# Editing a nanobody against TsaE

The target was the bacterial tRNA threonylcarbamoyladenosine biosynthesis protein TsaE.

Target sequence: MSEEFRLISTSPEQTREAGRLLGGLLQGPVLIFLIGEMGGGKTCFTQGIGAGISGAAEICLTSPSYTLMNFYPGRLDLYHFDLFRLHGEEDLEDIGFSEYLEEEGVVVVEWADRIDCSRRDGLLVRFDYQSETRRLLVFSASGEAGEKLLRRFCRELTAKGKSLPDLLPTRLYQEEDDTV

Starting nanobody, numbered sequentially along the chain: QVQLVESGGGLVQAGGSLRLSCAASGRTSVIHTVGWFRQAPGKEREFVAAILIKAGTTYYADSVKGRFTISRDNAKNTVYLQMNSLKPEDTAVYYCAAATGISDDYDDPGNYVYWGQGTQVTVSS

Predicted starting complex, target first:
Amino acid sequence: MSEEFRLISTSPEQTREAGRLLGGLLQGPVLIFLIGEMGGGKTCFTQGIGAGISGAAEICLTSPSYTLMNFYPGRLDLYHFDLFRLHGEEDLEDIGFSEYLEEEGVVVVEWADRIDCSRRDGLLVRFDYQSETRRLLVFSASGEAGEKLLRRFCRELTAKGKSLPDLLPTRLYQEEDDTV
Amino acid sequence: QVQLVESGGGLVQAGGSLRLSCAASGRTSVIHTVGWFRQAPGKEREFVAAILIKAGTTYYADSVKGRFTISRDNAKNTVYLQMNSLKPEDTAVYYCAAATGISDDYDDPGNYVYWGQGTQVTVSS
Repeated sequence: MSEEFRLISTSPEQTREAGRLLGGLLQGPVLIFLIGEMGGGKTCFTQGIGAGISGAAEICLTSPSYTLMNFYPGRLDLYHFDLFRLHGEEDLEDIGFSEYLEEEGVVVVEWADRIDCSRRDGLLVRFDYQSETRRLLVFSASGEAGEKLLRRFCRELTAKGKSLPDLLPTRLYQEEDDTV
Repeated sequence: QVQLVESGGGLVQAGGSLRLSCAASGRTSVIHTVGWFRQAPGKEREFVAAILIKAGTTYYADSVKGRFTISRDNAKNTVYLQMNSLKPEDTAVYYCAAATGISDDYDDPGNYVYWGQGTQVTVSS
């Protein structure tokens, strides 16, 4: 059975807080791929991840207009890629994208639908527009480490439900029933 | 905190060569792009060349392509600008600049966070 975890966010603040929870759980290198329309919450989620890694209230991230990669040193180094302007694999090779994927750090890739991320171990988050105020975040993972991270994230998010009352996990299919 | 110090400028005859160095110190691990800019008296600062530190990919202004070469020695935290076939029009103060990321607008000085003090290059006829 494949696993997808769904969250509904009703504000940029809720999206950022979901990212903060995930960032706080990170203990080592990970690839996180974000896909979805502009304005769907990818950058807010990334801001959250950065804040969660550092324990700070917020991280100032640049706008994703002409920036291809920003680096944020910290407890875990954060490499934030925005592939919106890229058109192919040659552009990725020119900026050294594959070398960054091998770094000991957290790599967050916005607009990851511009590349084939289906064969890479990590976390994939799809941001779907449901209404002006509601976004659906659909999480899936590849690889054993990614799957363990996602299960831990879902457990911690459920435990924090009282502080995030509108951000509830929704499952569309059954998990495999293995005791962890 | 990053500090950049340029060296290697001077007076050279037209057709000659110079090699500029940009030595970085401090928290150099945050540097991902290094660029060279130049400014002649009464003119706007203009882009010369840039290099991506990890990938080694280089970019050049059209006016210097084929004559100038940017390179890096990451072990020494130093970027070089080899300037060949120099012309009087190359006379300027040359600045080294560093960015903490990678931008598609590598020729925009606004994308660079750290700047050196500059080194004078004078090309006589």

Every structure and every effect on binding described here came from computation, not experiment.

## Round 1: D105M

D105M was predicted to improve binding, and the edited design became the template, the running best on which later edits were made. In the binder's CDR3, both Asp105 and Met105 lay against target Tyr66. Methionine probably offered the aromatic ring a better nonpolar partner.

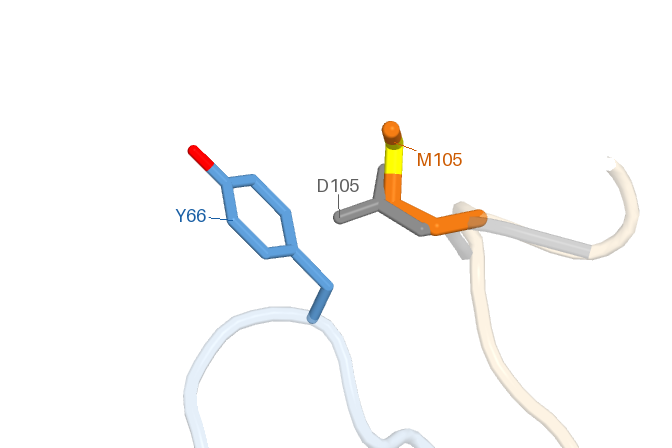
D105M beside target Tyr66, with the old side chain in gray, the new one in orange and the target in blue. Here and below, any dashes link polar atoms that lie close in one sampled model; the text goes by what most predictions agree on, which may be fewer bonds.

## Round 2: K54M

K54M left predicted affinity about the same and was not kept. In CDR2, Lys54 had touched target Glu99, Tyr100 and Glu103, forming a salt bridge with the last. Methionine reached all three without a charge, which suggested that the bridge was dispensable.

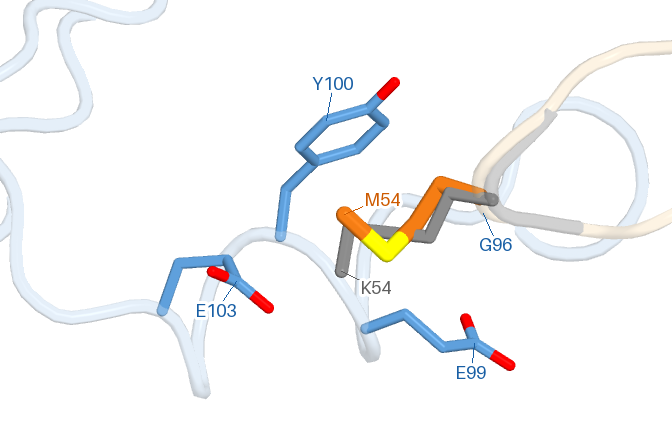
K54M with target Gly96, Glu99, Tyr100 and Glu103.

## Round 3: K54L+S103G

K54L+S103G ranked far worse than the template. Leu54 no longer reached target Glu103. In CDR3, Gly103 lacked serine's hydrogen bond to the backbone of target Tyr66, while binder Ile102 and Met105 lost their packing against target Leu68 and Tyr66, respectively. Glycine may have loosened the loop, but neither edit was tested alone.

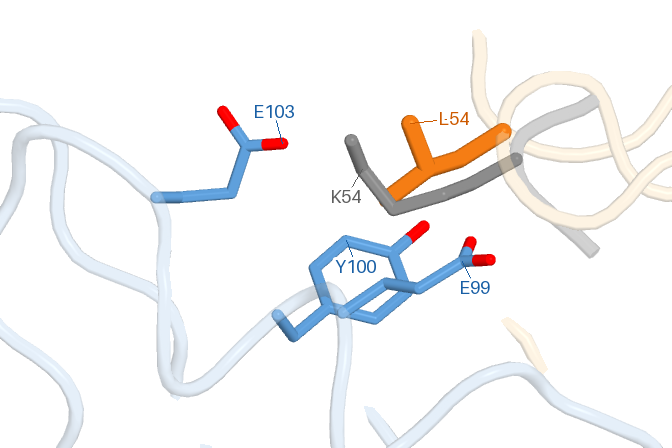
K54L with target Glu99, Tyr100 and Glu103.

## Round 4: L52I

With L52I the ranking hardly moved, so the template stayed. Either CDR2 side chain rested on target Ile95, and the two similar hydrophobic residues seemed interchangeable there.

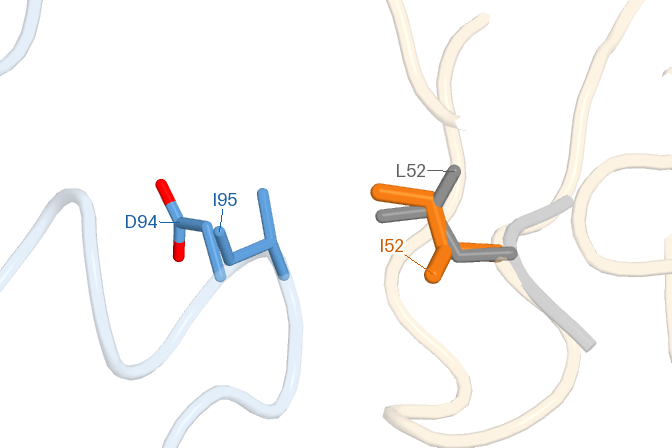
L52I near target Asp94 and Ile95.

## Round 5: S29R+D104L

Predicted affinity was higher with S29R+D104L, and both edits entered the template. In CDR1, Ser29 had only grazed target Phe71, whereas arginine lay against it and formed a salt bridge with target Asp77. In CDR3, Leu104 traded aspartate's salt bridge with target Arg85 for packing against Arg85 and Tyr66. It retained the Leu68 contact and the backbone hydrogen bond to Tyr66. Either edit, or both, could have supplied the gain.

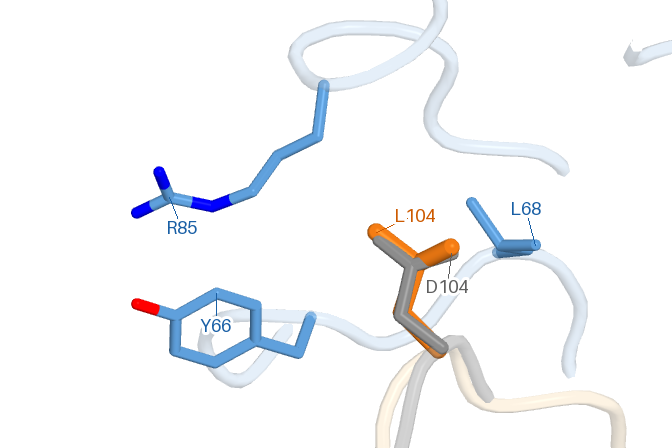
D104L among target Tyr66, Leu68 and Arg85.

## Round 6: R29Y+V30K+T100N

R29Y+V30K+T100N was expected to hurt binding and was dropped. Tyr29 touched target Phe71 and Pro73 but gave up the Asp77 salt bridge, and neighboring Lys30 lost valine's contact with Phe71. In CDR3, Asn100 preserved the backbone hydrogen bond to Phe71. The CDR1 losses were therefore the likelier cause, though they were not isolated.

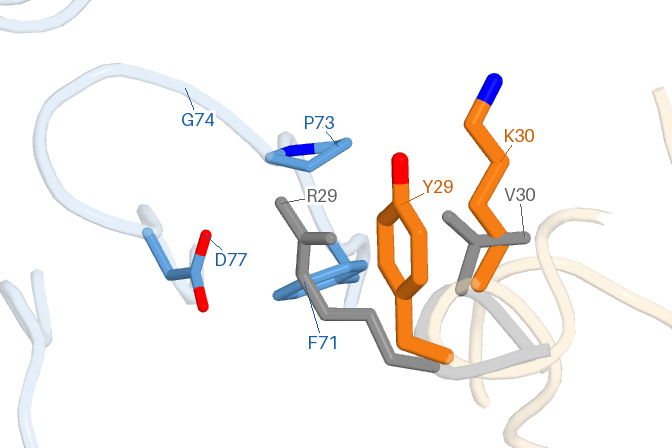
R29Y+V30K with target Phe71, Pro73, Gly74 and Asp77.

## Round 7: R29L

R29L ranked worse, and the template kept arginine. Leucine scarcely reached target Phe71 and could not pair with Asp77. This single edit suggested that arginine's length and positive charge suited the site.

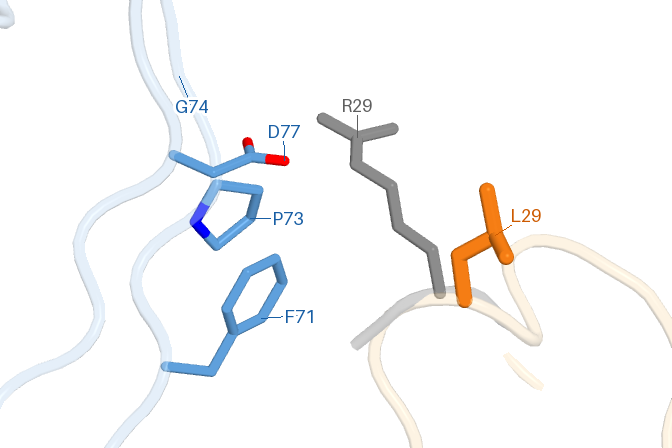
R29L near target Phe71, Pro73, Gly74 and Asp77.

## Round 8: I102P

I102P was predicted to impair binding severely. Ile102 in CDR3 had made backbone hydrogen bonds with target Leu68 and Met69. Proline still touched target Met69, Ile95 and Tyr100, but those bonds vanished, as did the one between binder Thr100 and target Phe71. Proline lacks an amide hydrogen and constrains the backbone, so it probably broke the pairing with this target strand. New contacts elsewhere did not compensate.

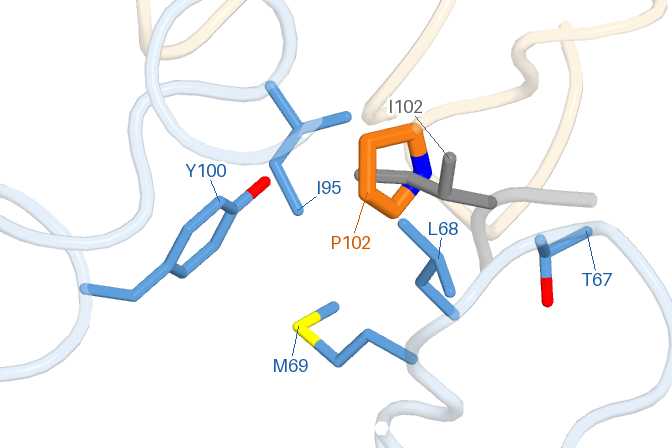
I102P with target Thr67, Leu68, Met69, Ile95 and Tyr100.

## Round 9: H32V+G101L+I102V

For H32V+G101L+I102V, predicted affinity was much lower. In CDR1, His32 had contacted target Met69, Phe71 and Tyr100, with a hydrogen bond to the tyrosine; valine retained only Met69. Binder Val102 preserved the backbone bonds but lost packing against target Leu68 and Tyr100. Leu101 pressed on target Pro64 and Asn70, where glycine had made little contact. The two shorter side chains may have left gaps, but the added bulk at 101 could also have mattered.

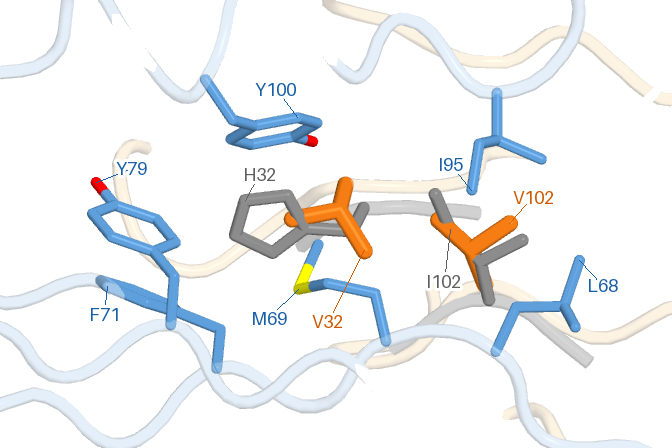
H32V+I102V with target Leu68, Met69, Phe71, Tyr79, Ile95 and Tyr100.

## Round 10: L104M

L104M ranked level with the template and was not adopted. Methionine stopped packing against target Tyr66 but maintained the backbone bond to it and the contacts with Leu68 and Arg85. The site apparently accepted more than one hydrophobic shape.

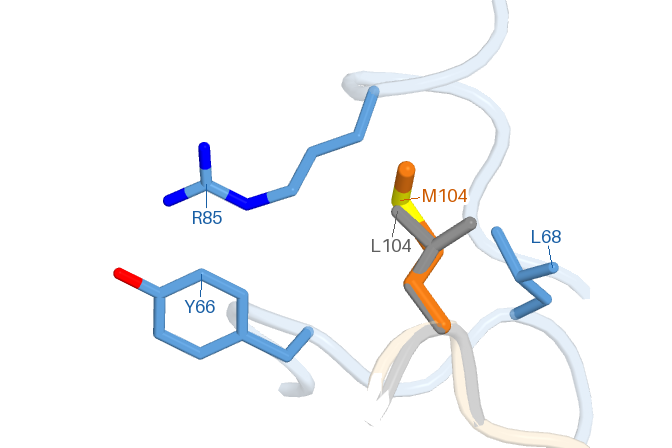
L104M beside target Tyr66, Leu68 and Arg85.

## Round 11: L52F+K54M+L104F

L52F+K54M+L104F was expected to help binding, and all three edits were carried forward. Phe52 stayed on target Ile95, and Met54 replaced the salt bridge to target Glu103 with packing. Phe104 held leucine's contacts and also reached target Asp91, while binder Ser103 gained a hydrogen bond to the backbone of target Ser65. Since K54M alone had been neutral on an earlier template, the larger aromatic rings plausibly contributed, though neither was tested separately.

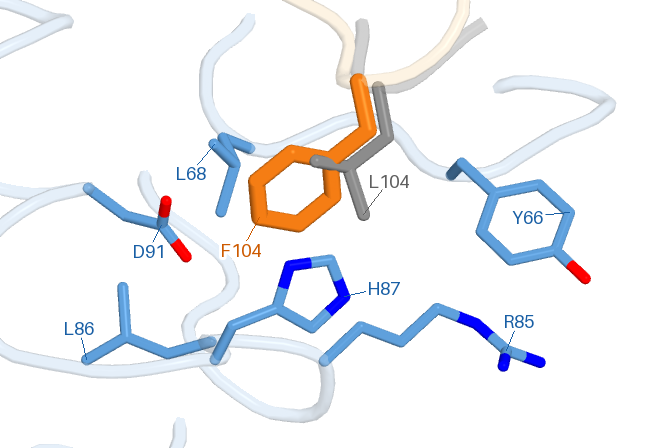
L104F with target Tyr66, Leu68, Arg85, Leu86, His87 and Asp91.

## Round 12: G101Y

G101Y ranked far worse than the new template. Glycine had only brushed target Met69 and Asn70, and tyrosine now lay against Thr67 and Asn70. However, binder Ser103 lost its bond to target Ser65, and Phe104 lost both its backbone bond to Tyr66 and its Arg85 contact. Making room for the ring probably displaced the adjoining stretch of CDR3.

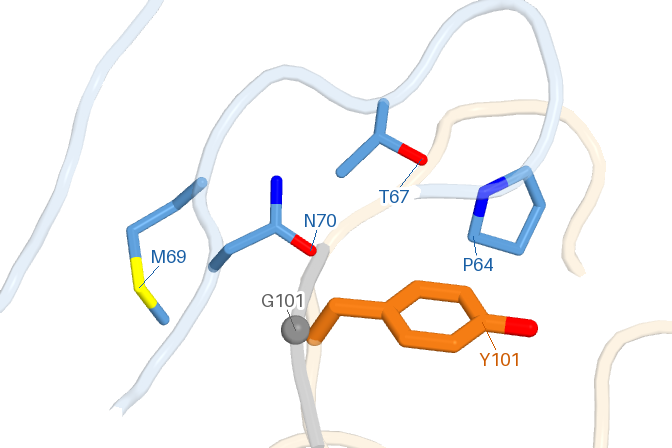
G101Y near target Pro64, Thr67, Met69 and Asn70.

## Round 13: Y59E

Y59E lowered predicted affinity and was discarded. Tyr59 in CDR2 had made only glancing contact with target Asp94. Glutamate placed a second negative charge near that aspartate, so repulsion was the likely cost.

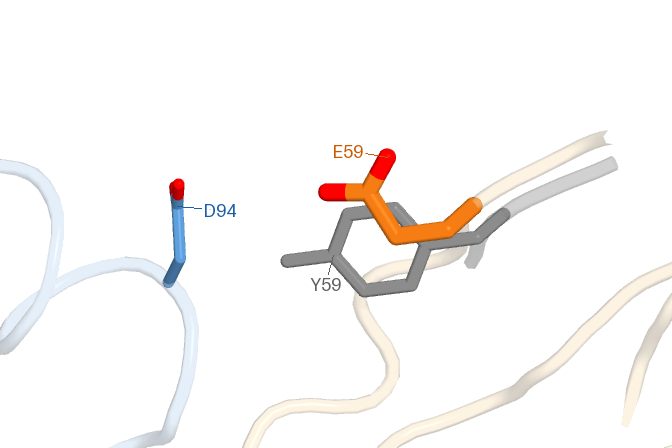
Y59E beside target Asp94.

## Round 14: T100F+I102L+F104D

T100F+I102L+F104D was predicted to impair binding, leaving the template unchanged. All three CDR3 positions retained their backbone hydrogen bonds. Leu102 gained packing against target Leu68 but lost Tyr100. Asp104 restored the salt bridge with target Arg85 while giving up the ring's packing against Tyr66, Arg85 and Asp91. The bridge apparently could not offset the combined changes.

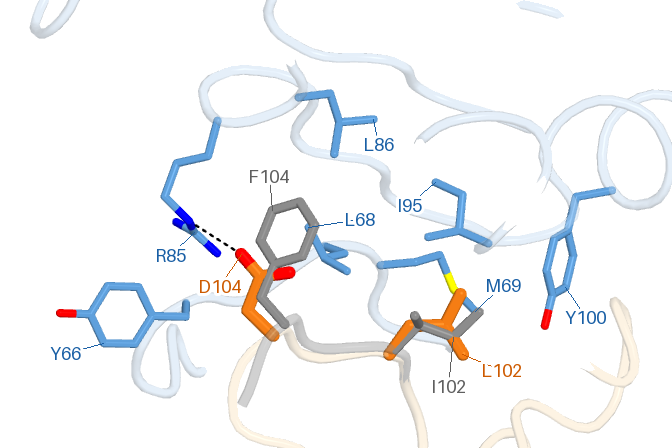
I102L+F104D with target Tyr66, Leu68, Met69, Arg85, Ile95 and Tyr100.

## Round 15: F52M+S103I+F104N

A large fall in predicted affinity followed F52M+S103I+F104N. Met52 lost contact with target Ile95. Ile103, lacking a hydroxyl, no longer bonded to the backbone of target Ser65 and Tyr66. Asn104 touched only target Leu68, without the backbone bond to Tyr66. Any of these losses could have contributed.

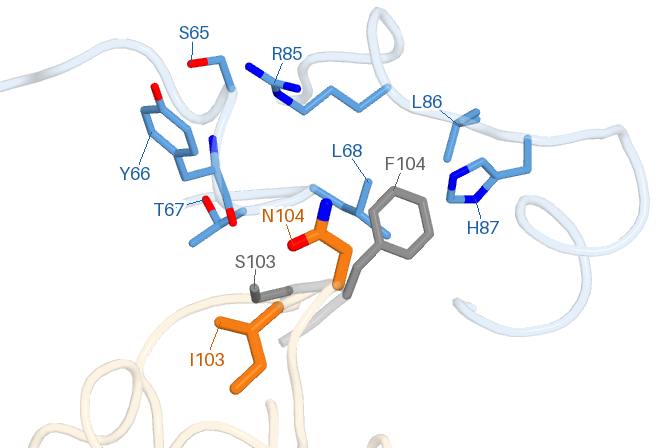
S103I+F104N with target Ser65, Tyr66, Thr67, Leu68 and Arg85.

## Round 16: N111Q

N111Q made no appreciable difference to the ranking and was not retained. In CDR3, asparagine had skimmed target Ser65, and glutamine skimmed Thr67, consistent with a peripheral position. Binder Ser103 lost its bond to Ser65, so that particular bond seemed to matter little.

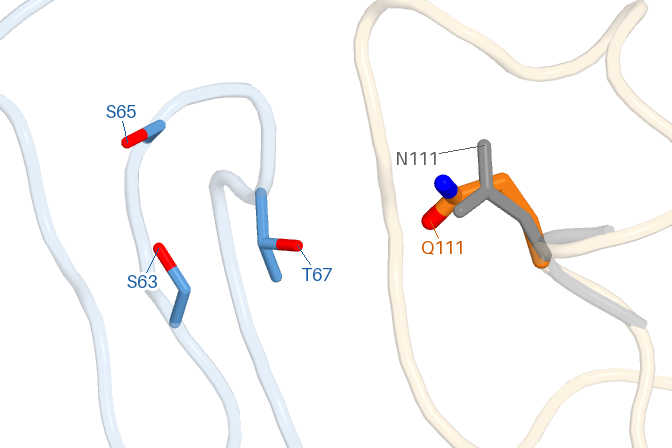
N111Q near target Ser63, Ser65 and Thr67.

## The final design

The best design carried S29R+L52F+K54M+D104F+D105M, accumulated in rounds 1, 5 and 11. It ranked far better than the starting nanobody, and its interface was predicted with confidence.

Final sequence: QVQLVESGGGLVQAGGSLRLSCAASGRTRVIHTVGWFRQAPGKEREFVAAIFIMAGTTYYADSVKGRFTISRDNAKNTVYLQMNSLKPEDTAVYYCAAATGISFMYDDPGNYVYWGQGTQVTVSS

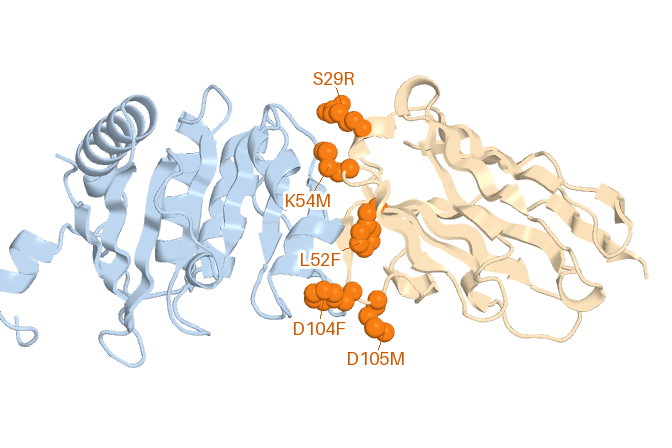
The final complex, with the target in pale blue, the binder in pale orange and the side chains that differ from the start as orange spheres.

## What TsaE wanted from a binder

The predictions favored a CDR3 whose backbone paired with the target strand and the loop before it: binder position 100 with Phe71, 102 with Leu68 and Met69, and 104 with Tyr66. Within that stretch, the preferred design had glycine at 101, isoleucine at 102 reaching target Ile95 and Tyr100, and serine at 103 bonding to the target backbone. Large hydrophobic side chains at 104 and 105 covered target Tyr66 and its surroundings.

In CDR1, the predictions favored Arg29 paired with target Asp77. Binder Val30 and His32 flanked target Phe71, although they were changed only alongside other residues. In CDR2, a hydrophobic residue at 52 covered target Ile95, and methionine served as well as lysine at 54.

The changes to avoid, on the evidence of single edits, were a bulky ring at binder position 101, proline at 102, leucine in place of Arg29, and a negative charge at 59 beside target Asp94. Combinations that removed Ser103 or put a small polar residue at 104 also ranked worse.